# Shaping a nanobody against a lumazine-binding protein

The surface that this nanobody covers lies on a lumazine-binding protein from Pseudomonadota. It is formed by a helix near the target's N-terminus and a neighboring strand, and it places acidic side chains beside aromatic and aliphatic ones. Every structure and binding effect described here is computed rather than measured.

Target sequence: MTSINEFELLYDIVQDYFDGLHYGDVEKLRSIFHADAFLKAPGSRRSLEQWLSAVASRPVPSQQGRSYDFKLLSIEVIKDQAMVKLECPLFEHRYIDFLGLLKEDGCWKIVTKMYTDLKAE

Starting nanobody: EVQLVESGGGVVQPGGSLRLSCAASGFTIDDYFMYWYRQAAGIERELIASIGPLDLKYYVDSVKGRFTISRDNSENTMYLQMNSLRAEDTGLYYCAARPVFRRGGPREIYWGQGTLVTVSS

Computed backbone of the complex, before any changes:
Amino acid sequence: MTSINEFELLYDIVQDYFDGLHYGDVEKLRSIFHADAFLKAPGSRRSLEQWLSAVASRPVPSQQGRSYDFKLLSIEVIKDQAMVKLECPLFEHRYIDFLGLLKEDGCWKIVTKMYTDLKAE
Amino acid sequence: EVQLVESGGGVVQPGGSLRLSCAASGFTIDDYFMYWYRQAAGIERELIASIGPLDLKYYVDSVKGRFTISRDNSENTMYLQMNSLRAEDTGLYYCAARPVFRRGGPREIYWGQGTLVTVSS
């Protein structure tokens, strides 16, 4: 194939994101985020490195026998902007993630993550 | 075995319409990016339209507003509705498929044999 559309590139990032979560692969996660990205939920603001440290120190879903059950719920692309919505079951949590991405210098990177746990009280 | 079989090509006058079909076997199109490529004589194949699992669609500028890509998952078939055909649309039309997610290596692309479209007065 001599050309690739933006959806293929974004699906690659989504797969890397799911694999990063499932296998606890911090370097894969770091590679798809902007270094100054922030992760936000009500009452919580974390830098990328704070979040990656948490990923590194928690149990790894694949090693705990958890199923790979992540889903892409929606994706929108306009020029150099993209928004994706994901369902990420992790242990006893069922996260909905809203990822904002920018394309800069030919590369898509996640610049923000907003999320909520549907199972949190 | 993966197979893609195009049909619906033919001879049509400028301004006319054709509907191409791409019947898939050996996989379900639900989890694949599906593509239409066009090859005019003496020119490399060019991507003209694609469709993803969320019905995300892409068109090159030269066909936007004239061509419509669609899929019918129950028939495992992709379509290209071509309206307002021009002499420049003459060529061999290929469908192609690529898995949405990588399966242990680079995504392979599968090709059909092509169906000829001739637009002549």

Residues are numbered sequentially along each chain, without an antibody numbering scheme. In the starting model, the binder's CDR1 meets target F7, E8 and Y11 on the helix. CDR2 touches target F7 and the strand residues L72, S74 and I75, while CDR3 follows the target helix from E8 to D16. Each step applies one or more binder mutations to the best design so far.

## The binder loops along the helix

The first step, R102G, gives a poorer predicted binder than the starting design. Binder R102 forms salt bridges with target D12 and D16, rests against target Q15 and makes a backbone hydrogen bond to it. Glycine has no side chain to reach the acids, which may be why the variant cannot be placed reliably on the target.

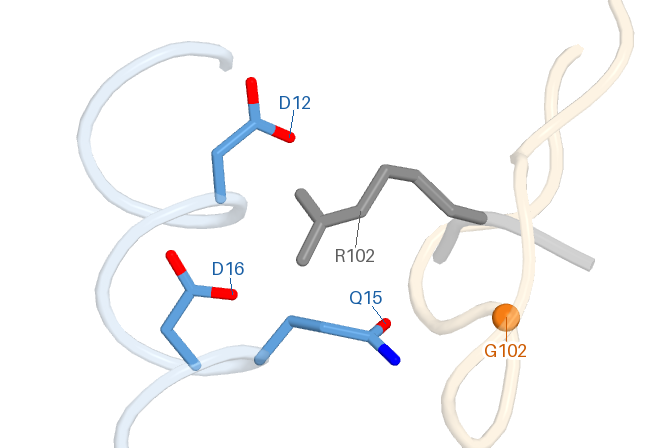
R102G beside target D12, Q15 and D16, with the old side chain in gray, the new residue in orange and target residues in blue. The close-ups each come from a single predicted structure, whose polar contacts are dashed; the discussion ignores those that don't recur across predictions.

With Y35L+L54K+V100A+F101Y, predicted binding is much weaker. In the starting binder, Y35 hydrogen-bonds to target E8, L54 lies against target L72 and S74, and V100 and F101 both touch target Y11. The mutations remove a hydrogen-bond donor, bring a charge to the strand and reshape the cover over the target's tyrosine. No dependable binding mode emerges, and any of these changes could be responsible.

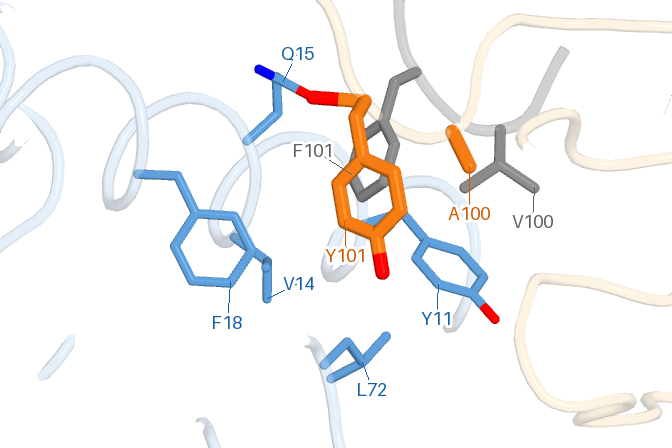
F101Y and V100A, shown with target Y11, V14, Q15, F18 and L72.

Y35N on its own weakens predicted binding. The binder's tyrosine both leans on target E8 and hydrogen-bonds to it. Asparagine can also donate a hydrogen bond, but it is much shorter and probably cannot span the same gap. The variant's position is too uncertain to confirm this.

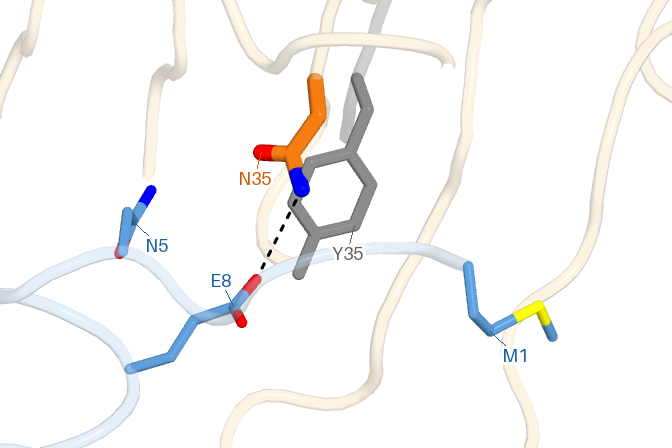
Y35N, shown with target M1, N5 and E8.

V100I also makes a poorer predicted binder, so the starting design remains the best so far. Binder V100 sits against target Y11, and isoleucine adds just one carbon while staying hydrophobic and branched. The model no longer settles on a clear arrangement, and the contacts do not explain why so small a change matters.

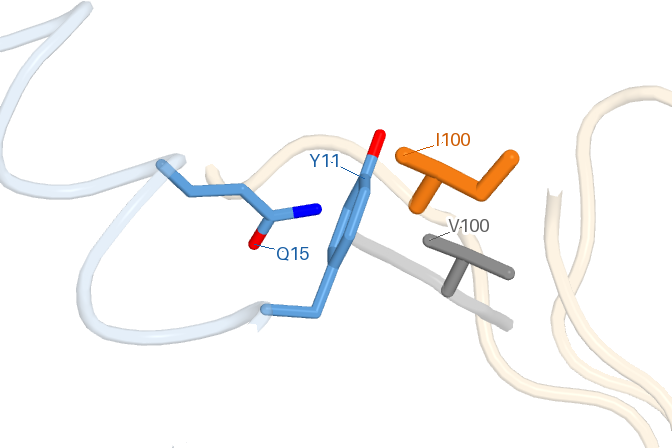
V100I next to target Y11 and Q15.

## CDR2, the helix and the target's N-terminus

The next step, G52A+L56Q+R102G+R107K, produces a better predicted binder and becomes the best design so far. Binder G52 has no steady contact, whereas A52 reaches target Y11. Binder Q56 keeps the leucine's contacts with target F7 and I75 and adds both packing and a hydrogen bond to target Y11. The nanobody also shifts: its P53 now touches target Y11, its L54 makes a backbone hydrogen bond to that residue, and its Y58 hydrogen-bonds to the backbone of target S3.

Meanwhile, binder positions 102 and 107 lose their salt bridges, and G102 and K107 only graze the target. Since R102G alone is unfavorable, a plausible reading is that the closer fit of CDR2 around target Y11 compensates, although no single mutation can be credited. All four are carried forward.

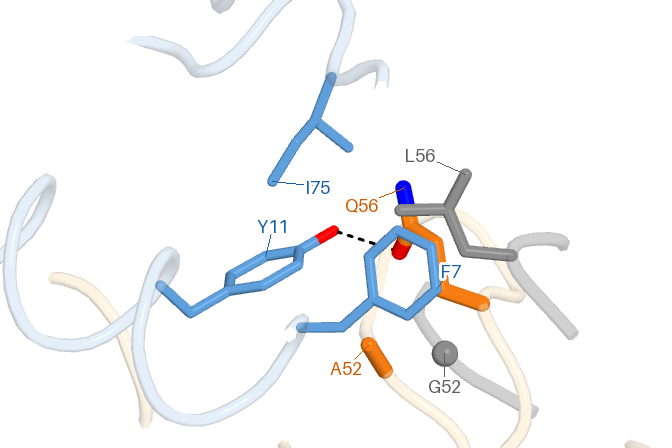
L56Q and G52A, shown with target F7, Y11 and I75.

Predicted binding is weaker after A52G+Y58K+V100L+R103E. Returning binder position 52 to glycine removes its contact with target Y11. Binder K58 touches only target N5, where the tyrosine lies along S3, I4 and N5 and makes a hydrogen bond. The backbone bond from binder L54 to target Y11 disappears too, as does the contact of binder Q56 with target I75.

Elsewhere, binder L100 still meets target Y11, binder E103 hydrogen-bonds to target H22 and rests on H22 and Y68, and binder F33 gains target N5. These additions apparently do not offset the losses in CDR2.

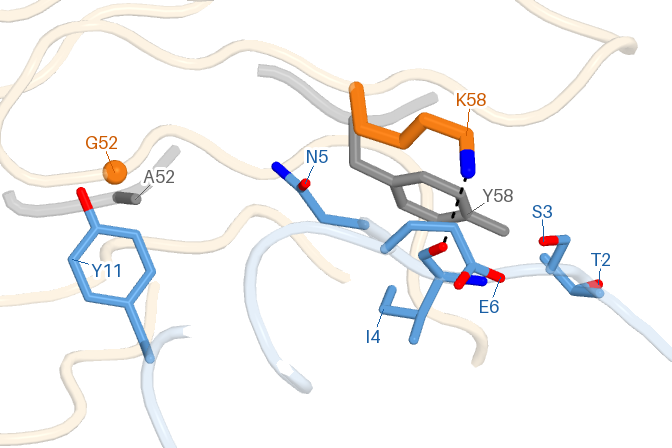
Y58K and A52G, shown with target residues T2 through E6 and Y11.

Y35E+P53G+L54V+Y58L yields a far poorer predicted binder. Binder Y35 hydrogen-bonds to target E8, and a glutamate in its place would be expected to repel that acid. The other mutations remove the proline ring from beside target Y11, shorten the side chain on target L72 and S74, and take away the hydroxyl that bonds to target S3. With no trustworthy model of the complex, their separate effects remain unknown.

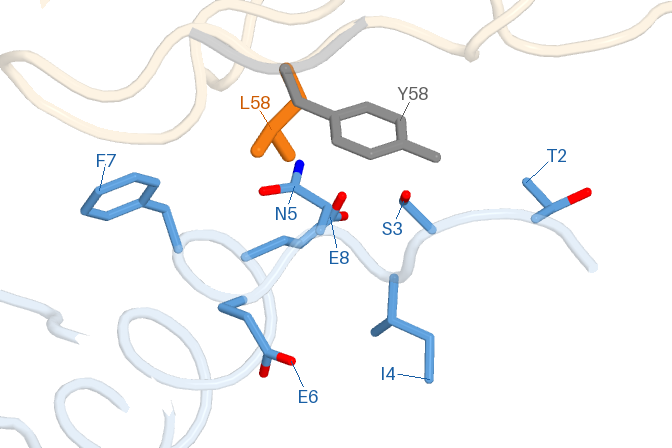
Y58L near target residues T2 through E8, with the variant overlaid on the earlier design's pose.

The single mutation Q56M leaves predicted binding weaker. Methionine touches the same target residues as glutamine, F7, Y11 and I75, but lacks its hydrogen bond to Y11. Nearby, the backbone hydrogen bond to target Y11 passes from binder L54 to P53, and binder Y58 loses contact with target I4. Because the packing partners at position 56 are unchanged, the comparison suggests that the polar amide is useful even in these largely hydrophobic surroundings.

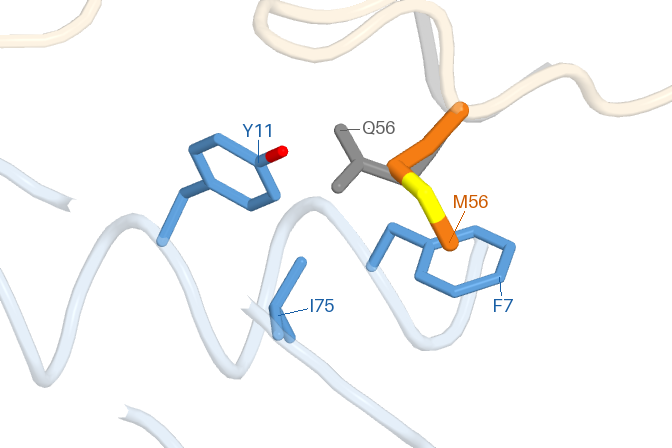
Q56M among target F7, Y11 and I75.

## Around target E8 and D12

R98F makes predicted binding much weaker. In the best design so far, binder R98 forms salt bridges with both E8 and D12, which lie one turn apart on the target helix. Phenylalanine offers neither charge nor side-chain hydrogen bonds, and the variant finds no convincing placement. The likely cost is leaving these acids at the interface without a positive partner.

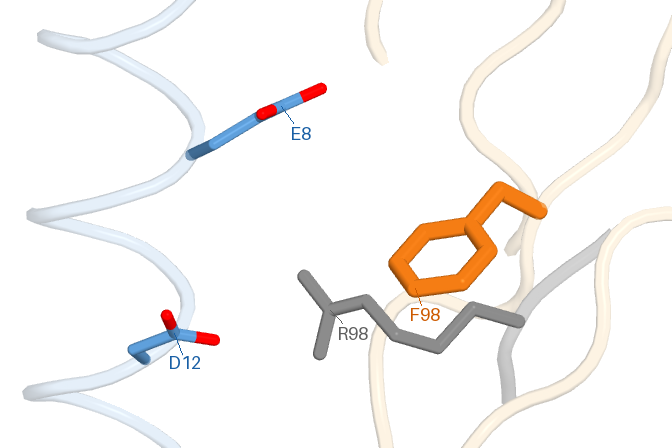
R98F beside target E8 and D12.

F33R likewise gives a much poorer predicted binder. The ring of binder F33 lies against target E8 and Y11. Arginine could in principle pair with the glutamate, but no well-defined complex is predicted. This position seems to need a flat, nonpolar surface, so a nearby acid is not reason enough to add a positive charge.

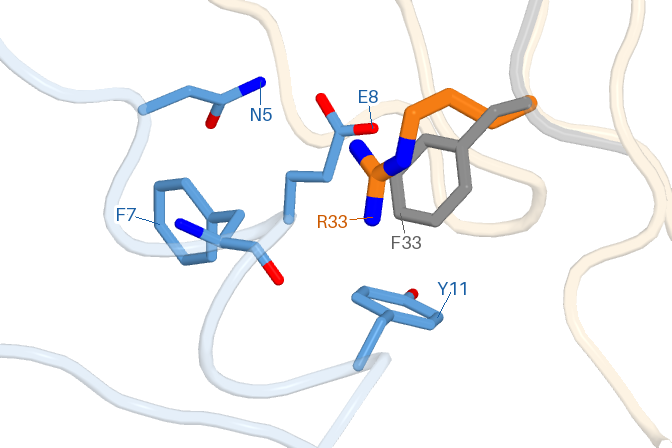
F33R with target N5, F7, E8 and Y11, the variant superimposed on the earlier design's pose.

## The target's N-terminal loop and the strand

With Y58S, the design is a poorer predicted binder. Binder Y58 stretches along target S3, I4 and N5 and hydrogen-bonds to the S3 backbone. Serine bonds to the backbone of target I4 instead and touches only that residue. Binder Y35 also stops packing against target E8, and binder S50 loses its hydrogen bond to target N5. A hydroxyl alone appears insufficient, perhaps because the large ring steadies this whole edge.

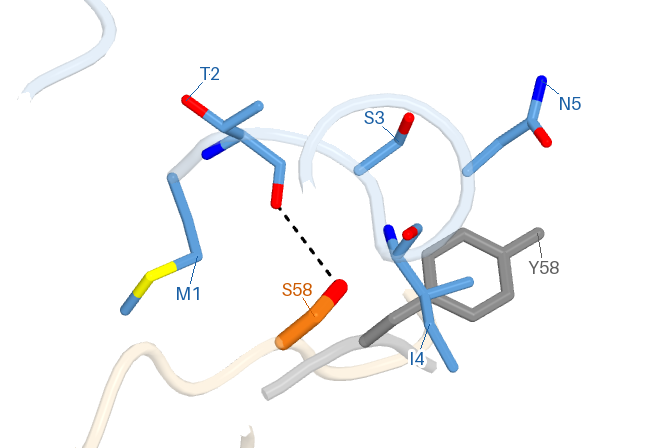
Y58S alongside target residues M1 through N5.

Predicted binding is far weaker for F33M+S50R+L54I+G102S. These mutations remove the ring beside target E8 and Y11, put a long, charged side chain where serine bonds to target N5, alter the branching against target L72 and S74, and replace a glycine that only skims the surface. The new contacts cannot be read with confidence, so crowding and lost packing are both possible causes.

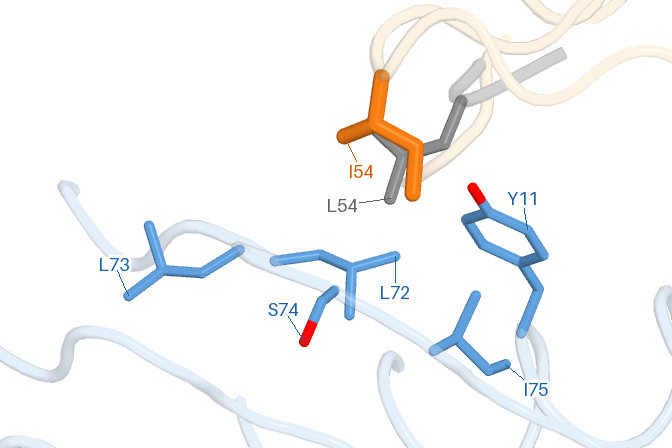
L54I, shown with target Y11 and strand residues L72 through I75.

## Within CDR3

G105A strengthens predicted binding and is carried forward in the best design so far. Neither glycine nor alanine at this binder position makes a lasting contact with the target, so the contacts offer no explanation. Alanine restricts backbone freedom and might favor a useful loop shape, but that is conjecture.

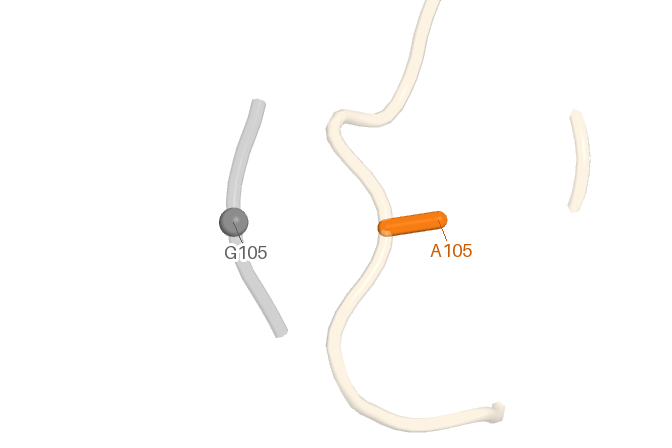
G105A, with the old binder overlaid on the new pose and no target residue close enough to be drawn.

Adding F101L gives a better predicted binder again, and this becomes the best design so far. Binder F101 touches target Y11, V14, Q15, F18 and L72. Leucine keeps the packing with target Y11, V14 and L72, gives up F18, and makes a backbone hydrogen bond to Q15.

Binder G104 also gains a backbone hydrogen bond to target D19, and binder F33 reaches target F7. In exchange, binder K107 leaves target Q15, and binder R98 no longer packs against target E8, though their salt bridge remains. The smaller side chain may let the CDR3 backbone settle more closely along the helix.

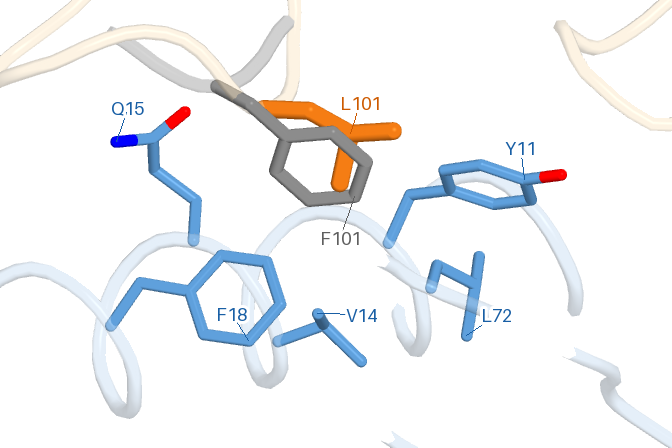
F101L among target Y11, V14, Q15, F18 and L72.

## Across the strand and the helix

L54R makes a far poorer predicted binder. Binder L54 rests on target L72 and S74 while its backbone hydrogen-bonds to target Y11. With arginine, the nanobody has no reliable position. A long, charged side chain probably suits this patch badly, which is consistent with the unfavorable combination containing L54K.

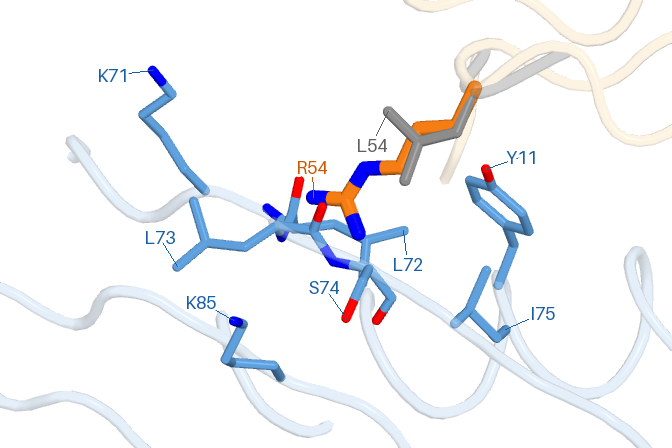
L54R near target Y11, K71 through I75 and K85, with the variant placed on the earlier design's pose.

After Q56I+Y58S+R98K+G102D, predicted binding is much weaker. Isoleucine cannot supply the side-chain hydrogen bond to target Y11, and serine removes the ring lying on target S3 and N5. Lysine keeps a positive charge but may span target E8 and D12 less well than arginine. Aspartate brings a negative charge toward the acidic helix, where binder G102 now makes a backbone hydrogen bond to target Q15. The modelled complex is too uncertain to separate these effects.

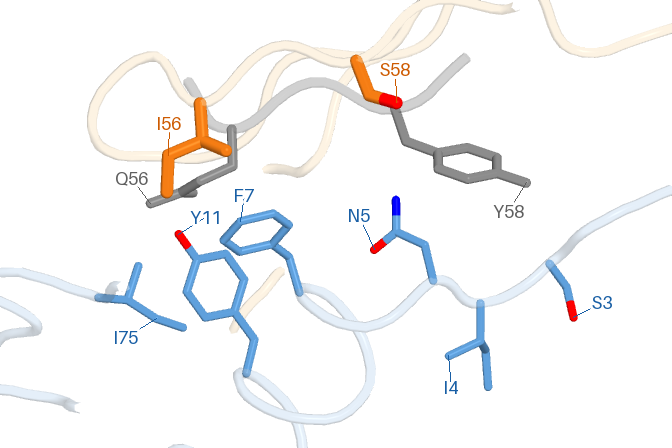
Q56I and Y58S, shown with target S3, I4, N5, F7, Y11 and I75.

S50A+Q56W+R103N+K107E also results in a much poorer predicted binder. Alanine lacks the hydroxyl that bonds to target N5, and tryptophan may be too bulky for the space among target F7, Y11 and I75. Asparagine shortens the side chain resting on target Y68. Binder K107 has no steady contact, but glutamate there could be repelled by the target's acids. No credible arrangement is available to test these ideas.

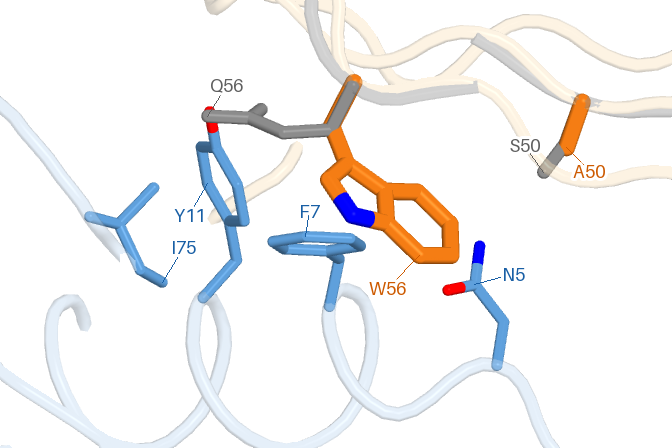
Q56W and S50A with target N5, F7, Y11 and I75, the variant overlaid on the earlier design's pose.

## The whole interface

The best design overall carries G52A+L56Q+F101L+R102G+G105A+R107K. Its predicted binding is far stronger than that of the starting nanobody, and its interface is modelled with moderate confidence.

Final nanobody: EVQLVESGGGVVQPGGSLRLSCAASGFTIDDYFMYWYRQAAGIERELIASIAPLDQKYYVDSVKGRFTISRDNSENTMYLQMNSLRAEDTGLYYCAARPVLGRGAPKEIYWGQGTLVTVSS

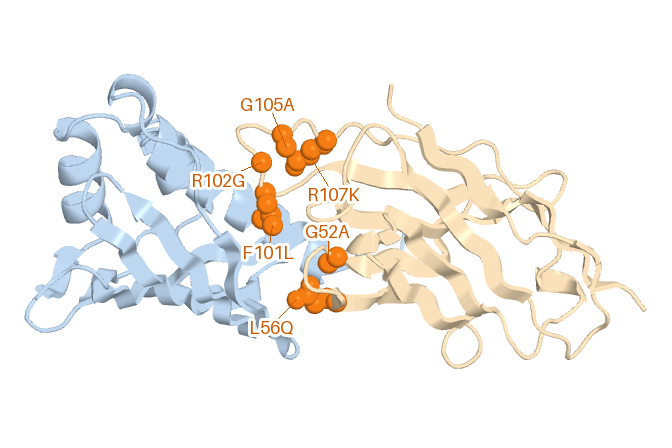
The whole final complex, with the target in pale blue, the binder in pale orange and the side chains that differ from the start as orange spheres.

The predictions favor a binder that surrounds target Y11 with both packing and hydrogen bonds. On the binder, that means an aromatic F33, compact A52 and P53, a polar Q56 in preference to methionine, and leucines at 54 and 101 that also reach the target strand. Target E8 and D12 are best met by binder R98, with binder Y35 hydrogen-bonding to E8. Along the target's N-terminal loop, the favored design uses the ring and hydroxyl of Y58 and the small, polar S50.

In CDR3, the predictions favor keeping V100, placing alanine at 105, and letting the backbone bond to target Q15 and D19. The starting salt bridges from binder positions 102 and 107 appear dispensable when A52 and Q56 are present. The changes to avoid are arginine at binder 33 or 54, loss of the positive charge at 98, and short replacements for the tyrosines at 35 and 58.